Swapping side chains in a minibinder for a YtkA-like protein

The target is a YtkA-like domain-containing protein from Gammaproteobacteria.

Target sequence: MHRAYLLILLILSQEALATKALSVTYSSSIEPIAINVMHEWVLTIQSIDGNPITHADIVVEGGMPEHNHGLPTVPKVTKNLGNGRYLLQGIRFHMSGFWEMKITVKIEGDEHVVMFPLEL

Starting binder sequence: QQIGLAVSKGSIPEAELNLRVLESVIEEHRNGRGGEIFQELLQGLTPEERELARRLRRFLQQQSDEDLEQMQRNLRYMLRRMQQ

The two are predicted to dock like this:
Amino acid sequence: MHRAYLLILLILSQEALATKALSVTYSSSIEPIAINVMHEWVLTIQSIDGNPITHADIVVEGGMPEHNHGLPTVPKVTKNLGNGRYLLQGIRFHMSGFWEMKITVKIEGDEHVVMFPLEL
Amino acid sequence: QQIGLAVSKGSIPEAELNLRVLESVIEEHRNGRGGEIFQELLQGLTPEERELARRLRRFLQQQSDEDLEQMQRNLRYMLRRMQQ
């Protein structure tokens, strides 16, 4: 099994996977994240070589997959802070449970998706 | 603070393949097999492909085991969500 996946890595390297995957880190303005507290995240987006991604369009969708709920708010990236950092405002988790924050990073027409599960 | 890998969506089969390969590469790296296996693969690659593989290896070598584990959990989560 694992060795077969390494052959697949070879194929994906040819398709520039290393240049198409992006590192995404978030840092919350509150720690721990508390229910019903409006807050913000700073997203840091880099190539795997550590180069900041400074010109991305970012769409964020939050929800509770088990309850088919969205966020009570509409989080948006409101500022490009430079050096691959983006201010995501308007986050409020109104219920405890399993949440998913889906972040789509669009660069020159290519979409990159990451999903962050949260237990709150 | 949490870290994940945002992976190119492309077509759905391509996205799923990308996630599976990244998860497997991280697993092999964490188990100490990353260097040995990369050396075997490099022999069959073009110079451009070898450079891409080295960039990925260097990235993984720079991560703490805690961050690698978090990336793996995130990739596995995304794989499960794609299959729903």
């Amino acid at each position: 099994m694992h060795r077969a996946y390494l052959l697949i890595l070879l194929i994906l390297s040819q398709e520039a996977l290393a240049t198409k995957a992006l590192s995404v880190t978030y840092s919350s303005s509150i720690e721990p994240i508390a229910i019903n507290v409006m807050h913000e995240w700073v997203l840091t987006i880099q190539s795997i070589d550590g180069n900041p991604i400074t010109h991305a369009d970012i769409v964020v969708e939050g929800g509770m997959p088990e309850h088919n709920h969205g966020l009570p708010t509409v989080p948006k990236v409101t500022k490009n802070l430079g050096n691959g950092r983006y201010l995501l405002q308007g986050i409020r988790f109104h219920m405890s449970g399993f949440w998913e924050m889906k972040i789509t990073v669009k660069i020159e027409g290519d979409e990159h998706v990451v999903m962050f599960p949260l237990e709150l | 603070q949490q870290i994940g890998l945002a992976v190119s969506k492309g077509s759905i089969p391509e996205a799923e393949l990308n996630l599976r390969v990244l998860e497997s590469v991280i697993e092999e790296h964490r188990n100490g097999r990353g260097g040995e296996i990369f050396q075997e693969l490099l022999q069959g690659l073009t110079p451009e492909e070898r450079e891409l593989a080295r960039r990925l290896r260097r990235f993984l070598q720079q991560q703490s085991d805690e961050d690698l584990e978090q990336m793996q959990r995130n990739l596995r989560y995304m794989l499960r969500r794609m299959q729903q």

Every structure and every effect on binding described here is computed, not measured.

Q: The binder's Glu27, in its first helix, makes no lasting contact with the target. What does Glu27 to Gln do?

A: The swap is predicted to be tolerated. Gln27 also stays off the target, so losing the charge probably matters little. The starting binder remains the working design, the one each mutant is built on and compared with.

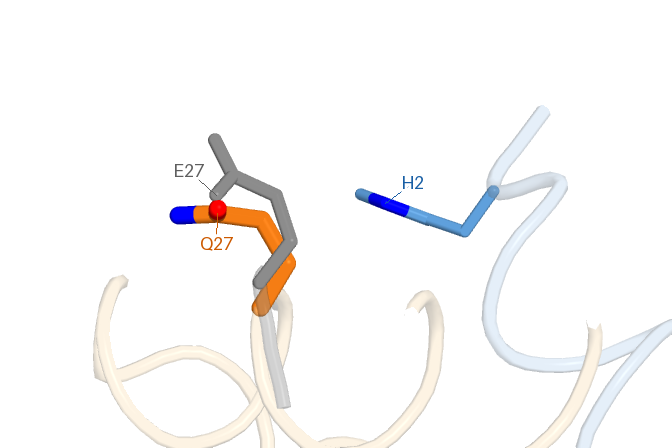
Binder Glu27 to Gln with target His2, showing the old side chain in gray, the new one in orange and the target in blue. Only one of the repeated predictions is pictured each time, with dashes for its possible hydrogen bonds; the description keeps to bonds found in a majority of the models.

Q: The next mutant combines Gln1 to Asp, Arg20 to Pro and Arg81 to Gln. Gln1 rests on target Thr25, and Arg20 has no regular partner. Arg81, in the fourth helix, lies against target Pro65, Glu100 and Met115, forming a salt bridge with Glu100. How does it fare?

A: The modelled interaction gets weaker. Asp1 hydrogen bonds to the backbone of target Ser28 but sits near the like-charged Glu31, and Gln81 keeps only target Met115. The lost salt bridge, charge repulsion or a proline straining the first helix could each contribute.

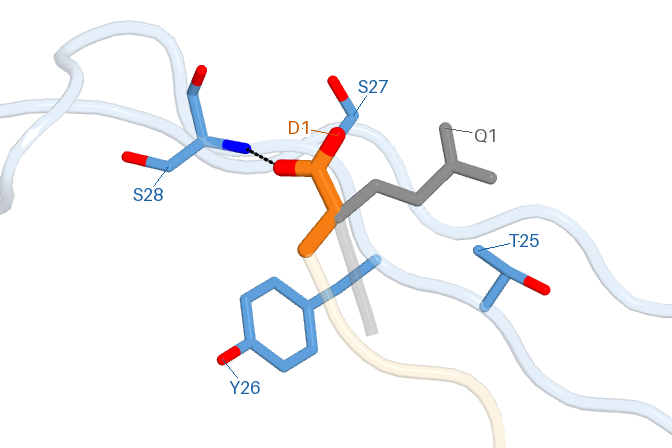
Binder Gln1 to Asp, with target Thr25, Tyr26, Ser27 and Ser28.

Q: In the binder, Leu22 of the first helix touches target Leu17, loop residue Leu45 has no stable contact, and Glu49 of the third helix grazes target Gln14. What follows from Leu22 to Arg, Leu45 to His and Glu49 to Lys?

A: Together they are predicted to be severely damaging. Arg22 reaches target Leu17, Ala21 and the backbone of target Leu22, while His45 and Lys49 only brush Gln14. The binder shifts, and its Gln2 loses target Tyr26 and Phe116. That loosening may explain the result, but no single swap can be blamed.

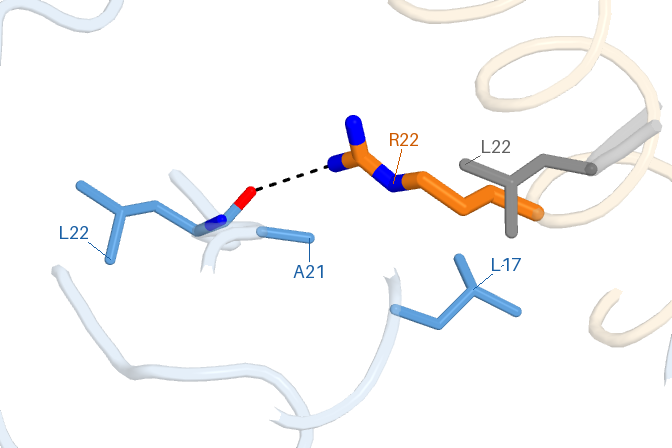
Binder Leu22 to Arg, with target Leu17, Ala21 and Leu22.

Q: Gly4, in the binder's strand, makes a backbone hydrogen bond with target Val24. Tyr77, in the fourth helix, lies on target Glu100, Met115 and Pro117 and hydrogen bonds to Glu100. What if Gly4 to Gln and Tyr77 to Arg join Arg20 to Gln, away from the interface?

A: The modelled interaction gets far weaker. The binder has no reliable placement, so there are no new contacts to read. Crowding at position 4 and loss of the aromatic ring are both plausible causes.

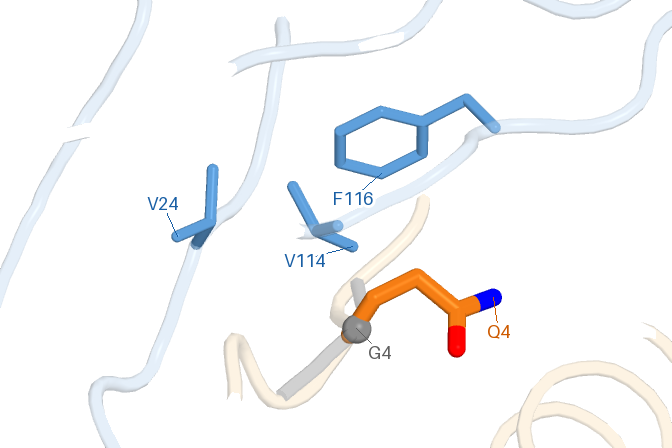
Binder Gly4 to Gln, with target Val24, Val114 and Phe116.

Q: The binder's Val7 pairs its backbone with target Val113. What is the effect of Val7 to Ser?

A: This swap is predicted to be damaging. Ser7 keeps the same hydrogen bond, so the contacts do not explain it. Valine's branched side chain favors a strand shape, and serine may support that shape less well.

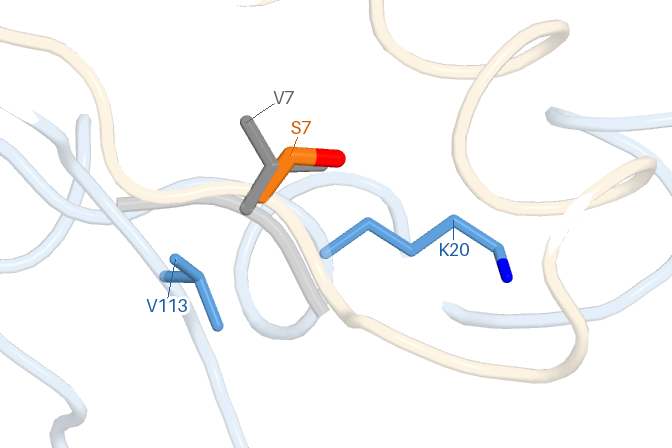
Binder Val7 to Ser, with target Lys20 and Val113.

Q: Tyr77 to Phe removes the hydroxyl that hydrogen bonds to target Glu100. What happens?

A: The modelled interaction is about the same. Phe77 still covers target Glu100, Met115 and Pro117, and also meets Phe98. The ring's packing seems to matter more than the hydrogen bond. The working design keeps Tyr77.

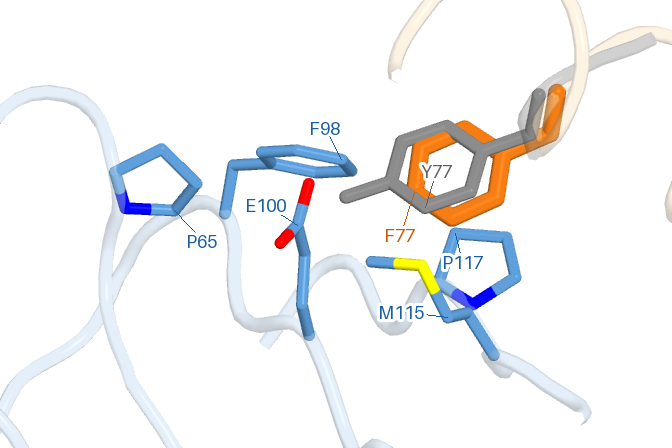
Binder Tyr77 to Phe, with target Phe98, Glu100, Met115 and Pro117.

Q: Glu28, in the binder's first helix, has no persistent target partner. How does Glu28 to Asp turn out?

A: It is predicted to be tolerated, though it is not carried forward. Asp28 keeps the charge and likewise stays off the target, which probably explains the lack of effect.

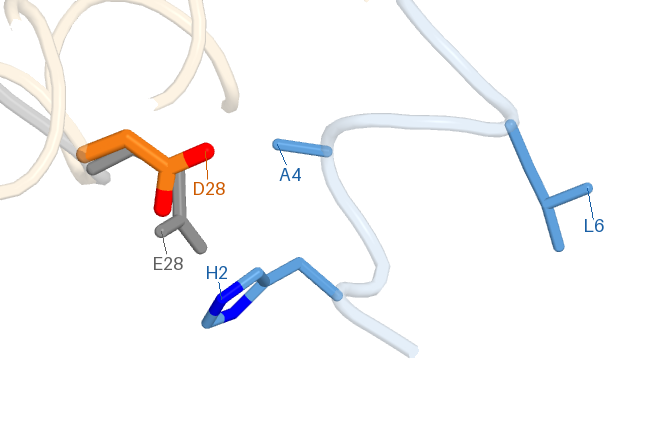
Binder Glu28 to Asp, with target His2, Ala4 and Leu6.

Q: Ala6, in the binder's strand, pairs its backbone with target Leu22 and sits against target His112 and Val114. What comes of Ala6 to Leu?

A: The swap weakens the modelled interaction. Leu6 touches target Leu22 but gives up the backbone bond and the His112 and Val114 contacts, and binder Met78 loses target Met115. The space seems too tight for leucine.

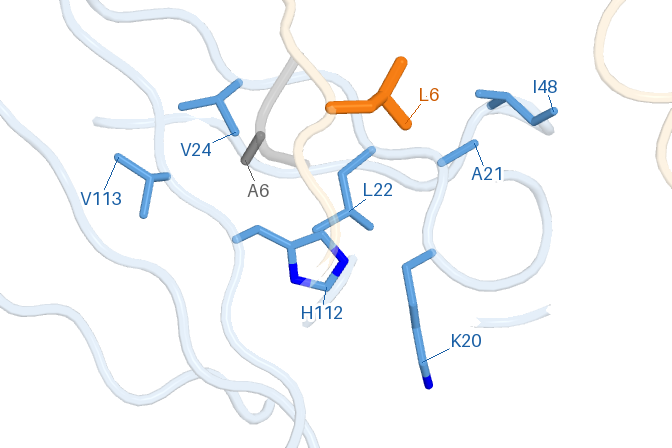
Binder Ala6 to Leu, with target Leu22, Val24, His112 and Val113.

Q: Met78, in the binder's fourth helix, lies against target Val114 and Met115. What does Met78 to Lys do?

A: This one is predicted to be highly damaging. Lys78 hydrogen bonds to the backbone of target Val113 but loses methionine's packing. A charged tip is probably a poor match for this nonpolar patch.

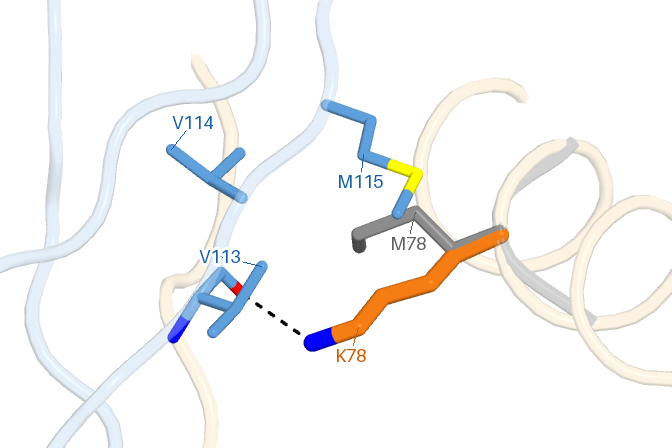
Binder Met78 to Lys, with target Val113, Val114 and Met115.

Q: Gly4 meets target Val24 through its backbone alone. What about Gly4 to Ala?

A: The swap is predicted to be advantageous, and this mutant becomes the working design. Ala4 keeps the backbone bond and adds contact with target Phe116, although binder Arg55 no longer packs against target Asp49. The methyl group likely fills a small nonpolar gap, and it may also steady the strand.

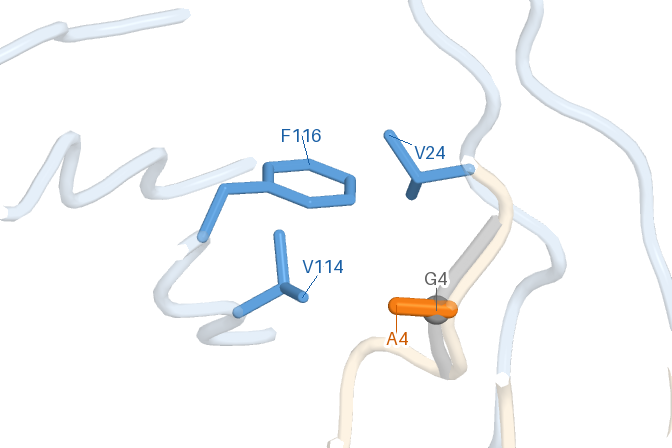
Binder Gly4 to Ala, with target Val24, Val114 and Phe116.

Q: Ser8, in the binder's strand, only skims target Lys20, Glu111 and His112. How does Ser8 to Arg compare?

A: The modelled interaction hardly changes, so Ser8 stays. Arg8 forms salt bridges with target Glu15 and Asp110 but approaches the positive Lys20. Attraction and repulsion may cancel, and exposed salt bridges often add little.

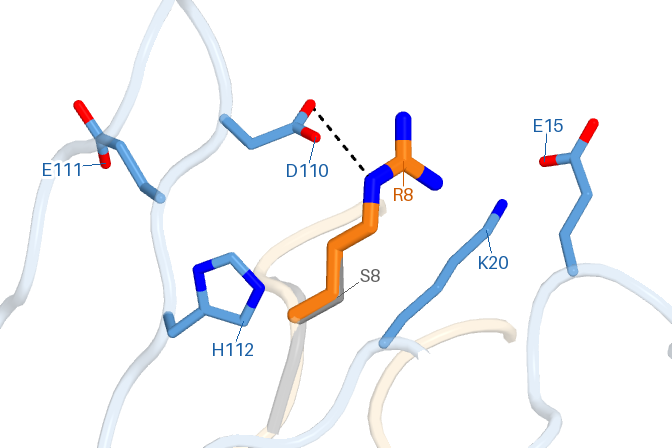
Binder Ser8 to Arg, with target Glu15, Lys20 and Asp110.

Q: Ala6 sits against target His112 and Val114 and bonds to the backbone of target Leu22. What is the result of Ala6 to Tyr?

A: A much weaker interaction is predicted. Tyr6 keeps the backbone bond and touches target His112 and Val113, but the binder moves. Its Val7 loses the bond to target Val113, and its Lys9 loses the salt bridge to target Glu111. As with leucine, bulk here appears to disrupt strand pairing.

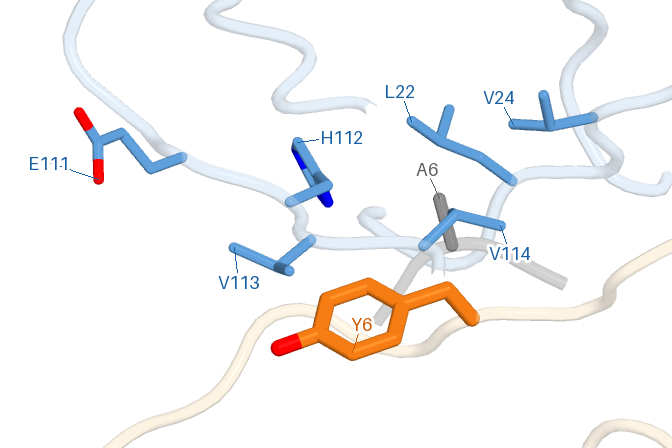
Binder Ala6 to Tyr, with target Leu22, Glu111, His112, Val113 and Val114.

Q: Leu5, also in the binder's strand, lightly brushes target Leu22, Ser23, Val113 and Val114. How does Leu5 to Trp fare?

A: It is predicted to be very damaging. Trp5 reaches target Ala21 and Ile48, but neighboring binder Ala6 loses target Val114. The large ring may push the strand out of its close fit, despite the added contacts.

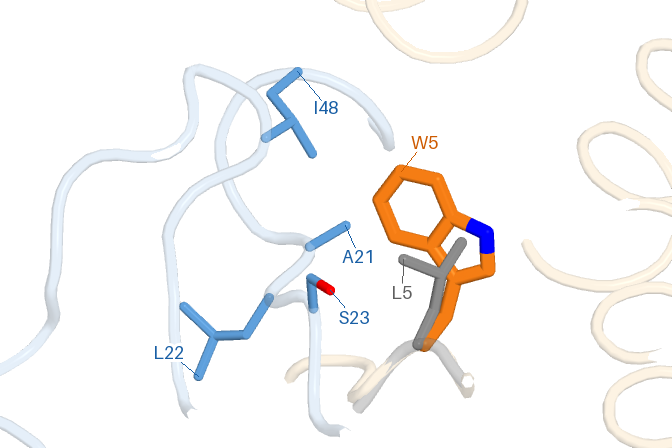
Binder Leu5 to Trp, with target Ala21, Leu22, Ser23 and Ile48.

Q: In the working design, Leu22 grazes target Ala21, Glu49 has no regular partner, and Asn74 of the fourth helix hydrogen bonds to the backbone of target Met115. What do Leu22 to Trp, Glu49 to His and Asn74 to Leu do together?

A: The modelled interaction gets weaker. Trp22 meets target Ala18 and Ala21, His49 touches target Leu12 and hydrogen bonds to Glu15, and Leu74 lies on target Phe116 and Pro117. Leucine cannot make asparagine's hydrogen bond, which may be the cost, though the three effects cannot be separated.

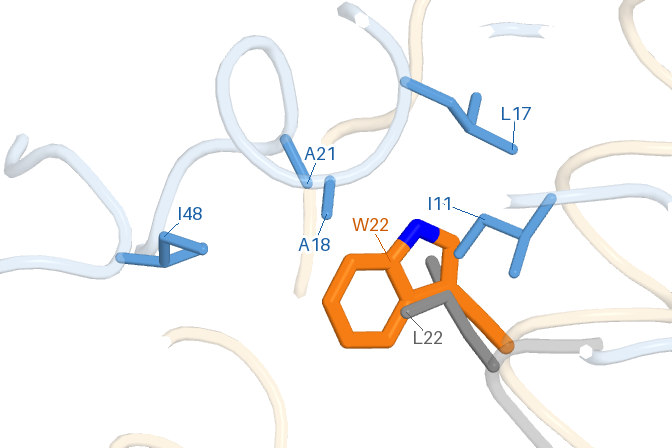
Binder Leu22 to Trp, with target Leu17, Ala18, Ala21 and Ile48.

Q: Val7 pairs with target Val113, Arg55 in the third helix forms a salt bridge with target Asp49, and Tyr77 covers target Phe98, Glu100, Met115 and Pro117. What follows from Val7 to Ala, Arg55 to Tyr and Tyr77 to Trp?

A: The combination is predicted to be strongly damaging. Ala7 keeps its backbone bond. Tyr55 trades the salt bridge for a hydrogen bond and lies on target Ala18, Ile48 and Asp49, while Trp77 keeps the packing but lacks the hydrogen bond to target Glu100. The binder shifts, and its Ala6 loses target Val114. Losing valine may contribute, as the serine mutant suggests, but the cause is unresolved.

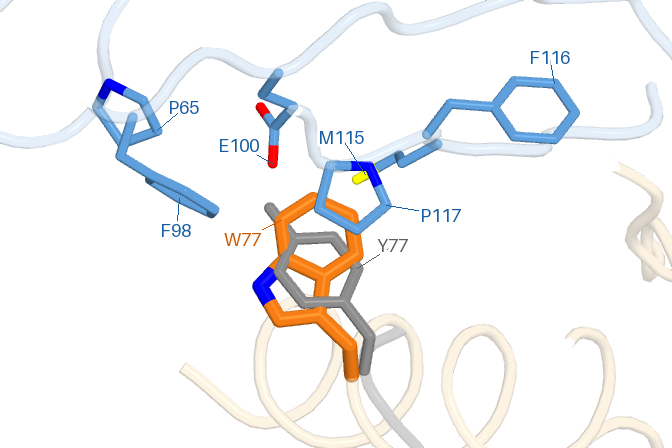
Binder Tyr77 to Trp, with target Phe98, Glu100, Met115 and Pro117.

Q: Ser8 skims target Lys20, Glu111 and His112, Asn18 in the first helix brushes target Leu17, and Leu52 in the third helix rests on target Thr19. What happens with Ser8 to Leu, Asn18 to Leu and Leu52 to Glu?

A: The modelled interaction gets stronger, and this mutant becomes the working design. Leu8 lies against target Asp110 and His112, Leu18 meets target Ala21, and Glu52 only grazes target Ala18 and Ile48. The binder resettles, with its Arg55 and Leu56 on target Ile48 and its Phe59 on target Ser23. Broader nonpolar packing is a likely reason, though the credit belongs to the set.

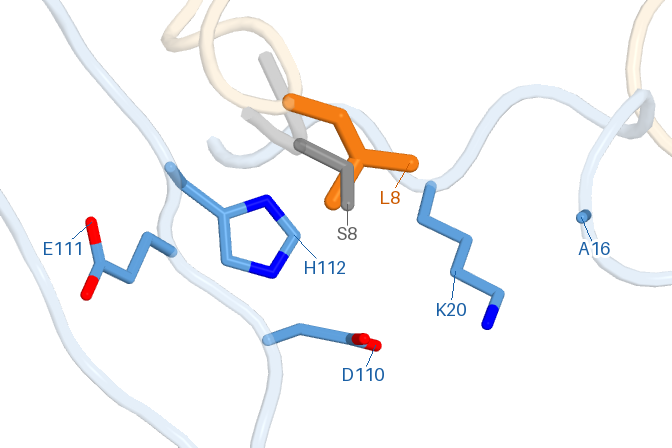
Binder Ser8 to Leu, with target Lys20, Asp110, Glu111 and His112.

The best design overall carries Gly4 to Ala, Ser8 to Leu, Asn18 to Leu and Leu52 to Glu. Its modelled interaction is far stronger than the starting binder's, and its interface is predicted with confidence.

Final binder sequence: QQIALAVLKGSIPEAELLLRVLESVIEEHRNGRGGEIFQELLQGLTPEEREEARRLRRFLQQQSDEDLEQMQRNLRYMLRRMQQ

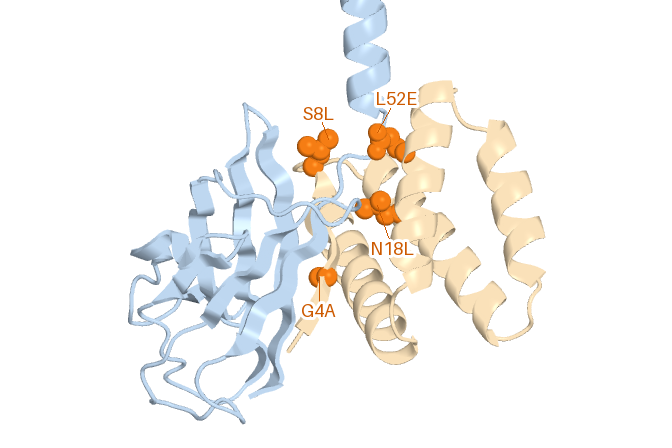
The final complex, with the target in pale blue, the binder in pale orange and side chains that differ from the start as orange spheres.

For this target, the predictions favor a binder strand whose backbone pairs with target Leu22, Val24 and Tyr26 on one side, and Val113 and Glu111 on the other. They favor alanine at binder positions 4 and 6, against target Phe116 and Val114, with leucine at 5 and valine at 7. Position 8 has room for a longer side chain.

In the fourth helix, they favor nonpolar Met78 on target Val114 and Met115, and tyrosine or phenylalanine at 77. The best design also retains Asn74's hydrogen bond, Leu56 and Phe59 on target Ile48, and salt bridges from binder Lys9, Arg55 and Arg81 to target Glu111, Asp49 and Glu100, respectively, though none was tested alone.

The predictions argue against added bulk at binder positions 5 and 6, serine at 7 and lysine at 78. New contacts seem to be of little use when they disturb the strand's fit.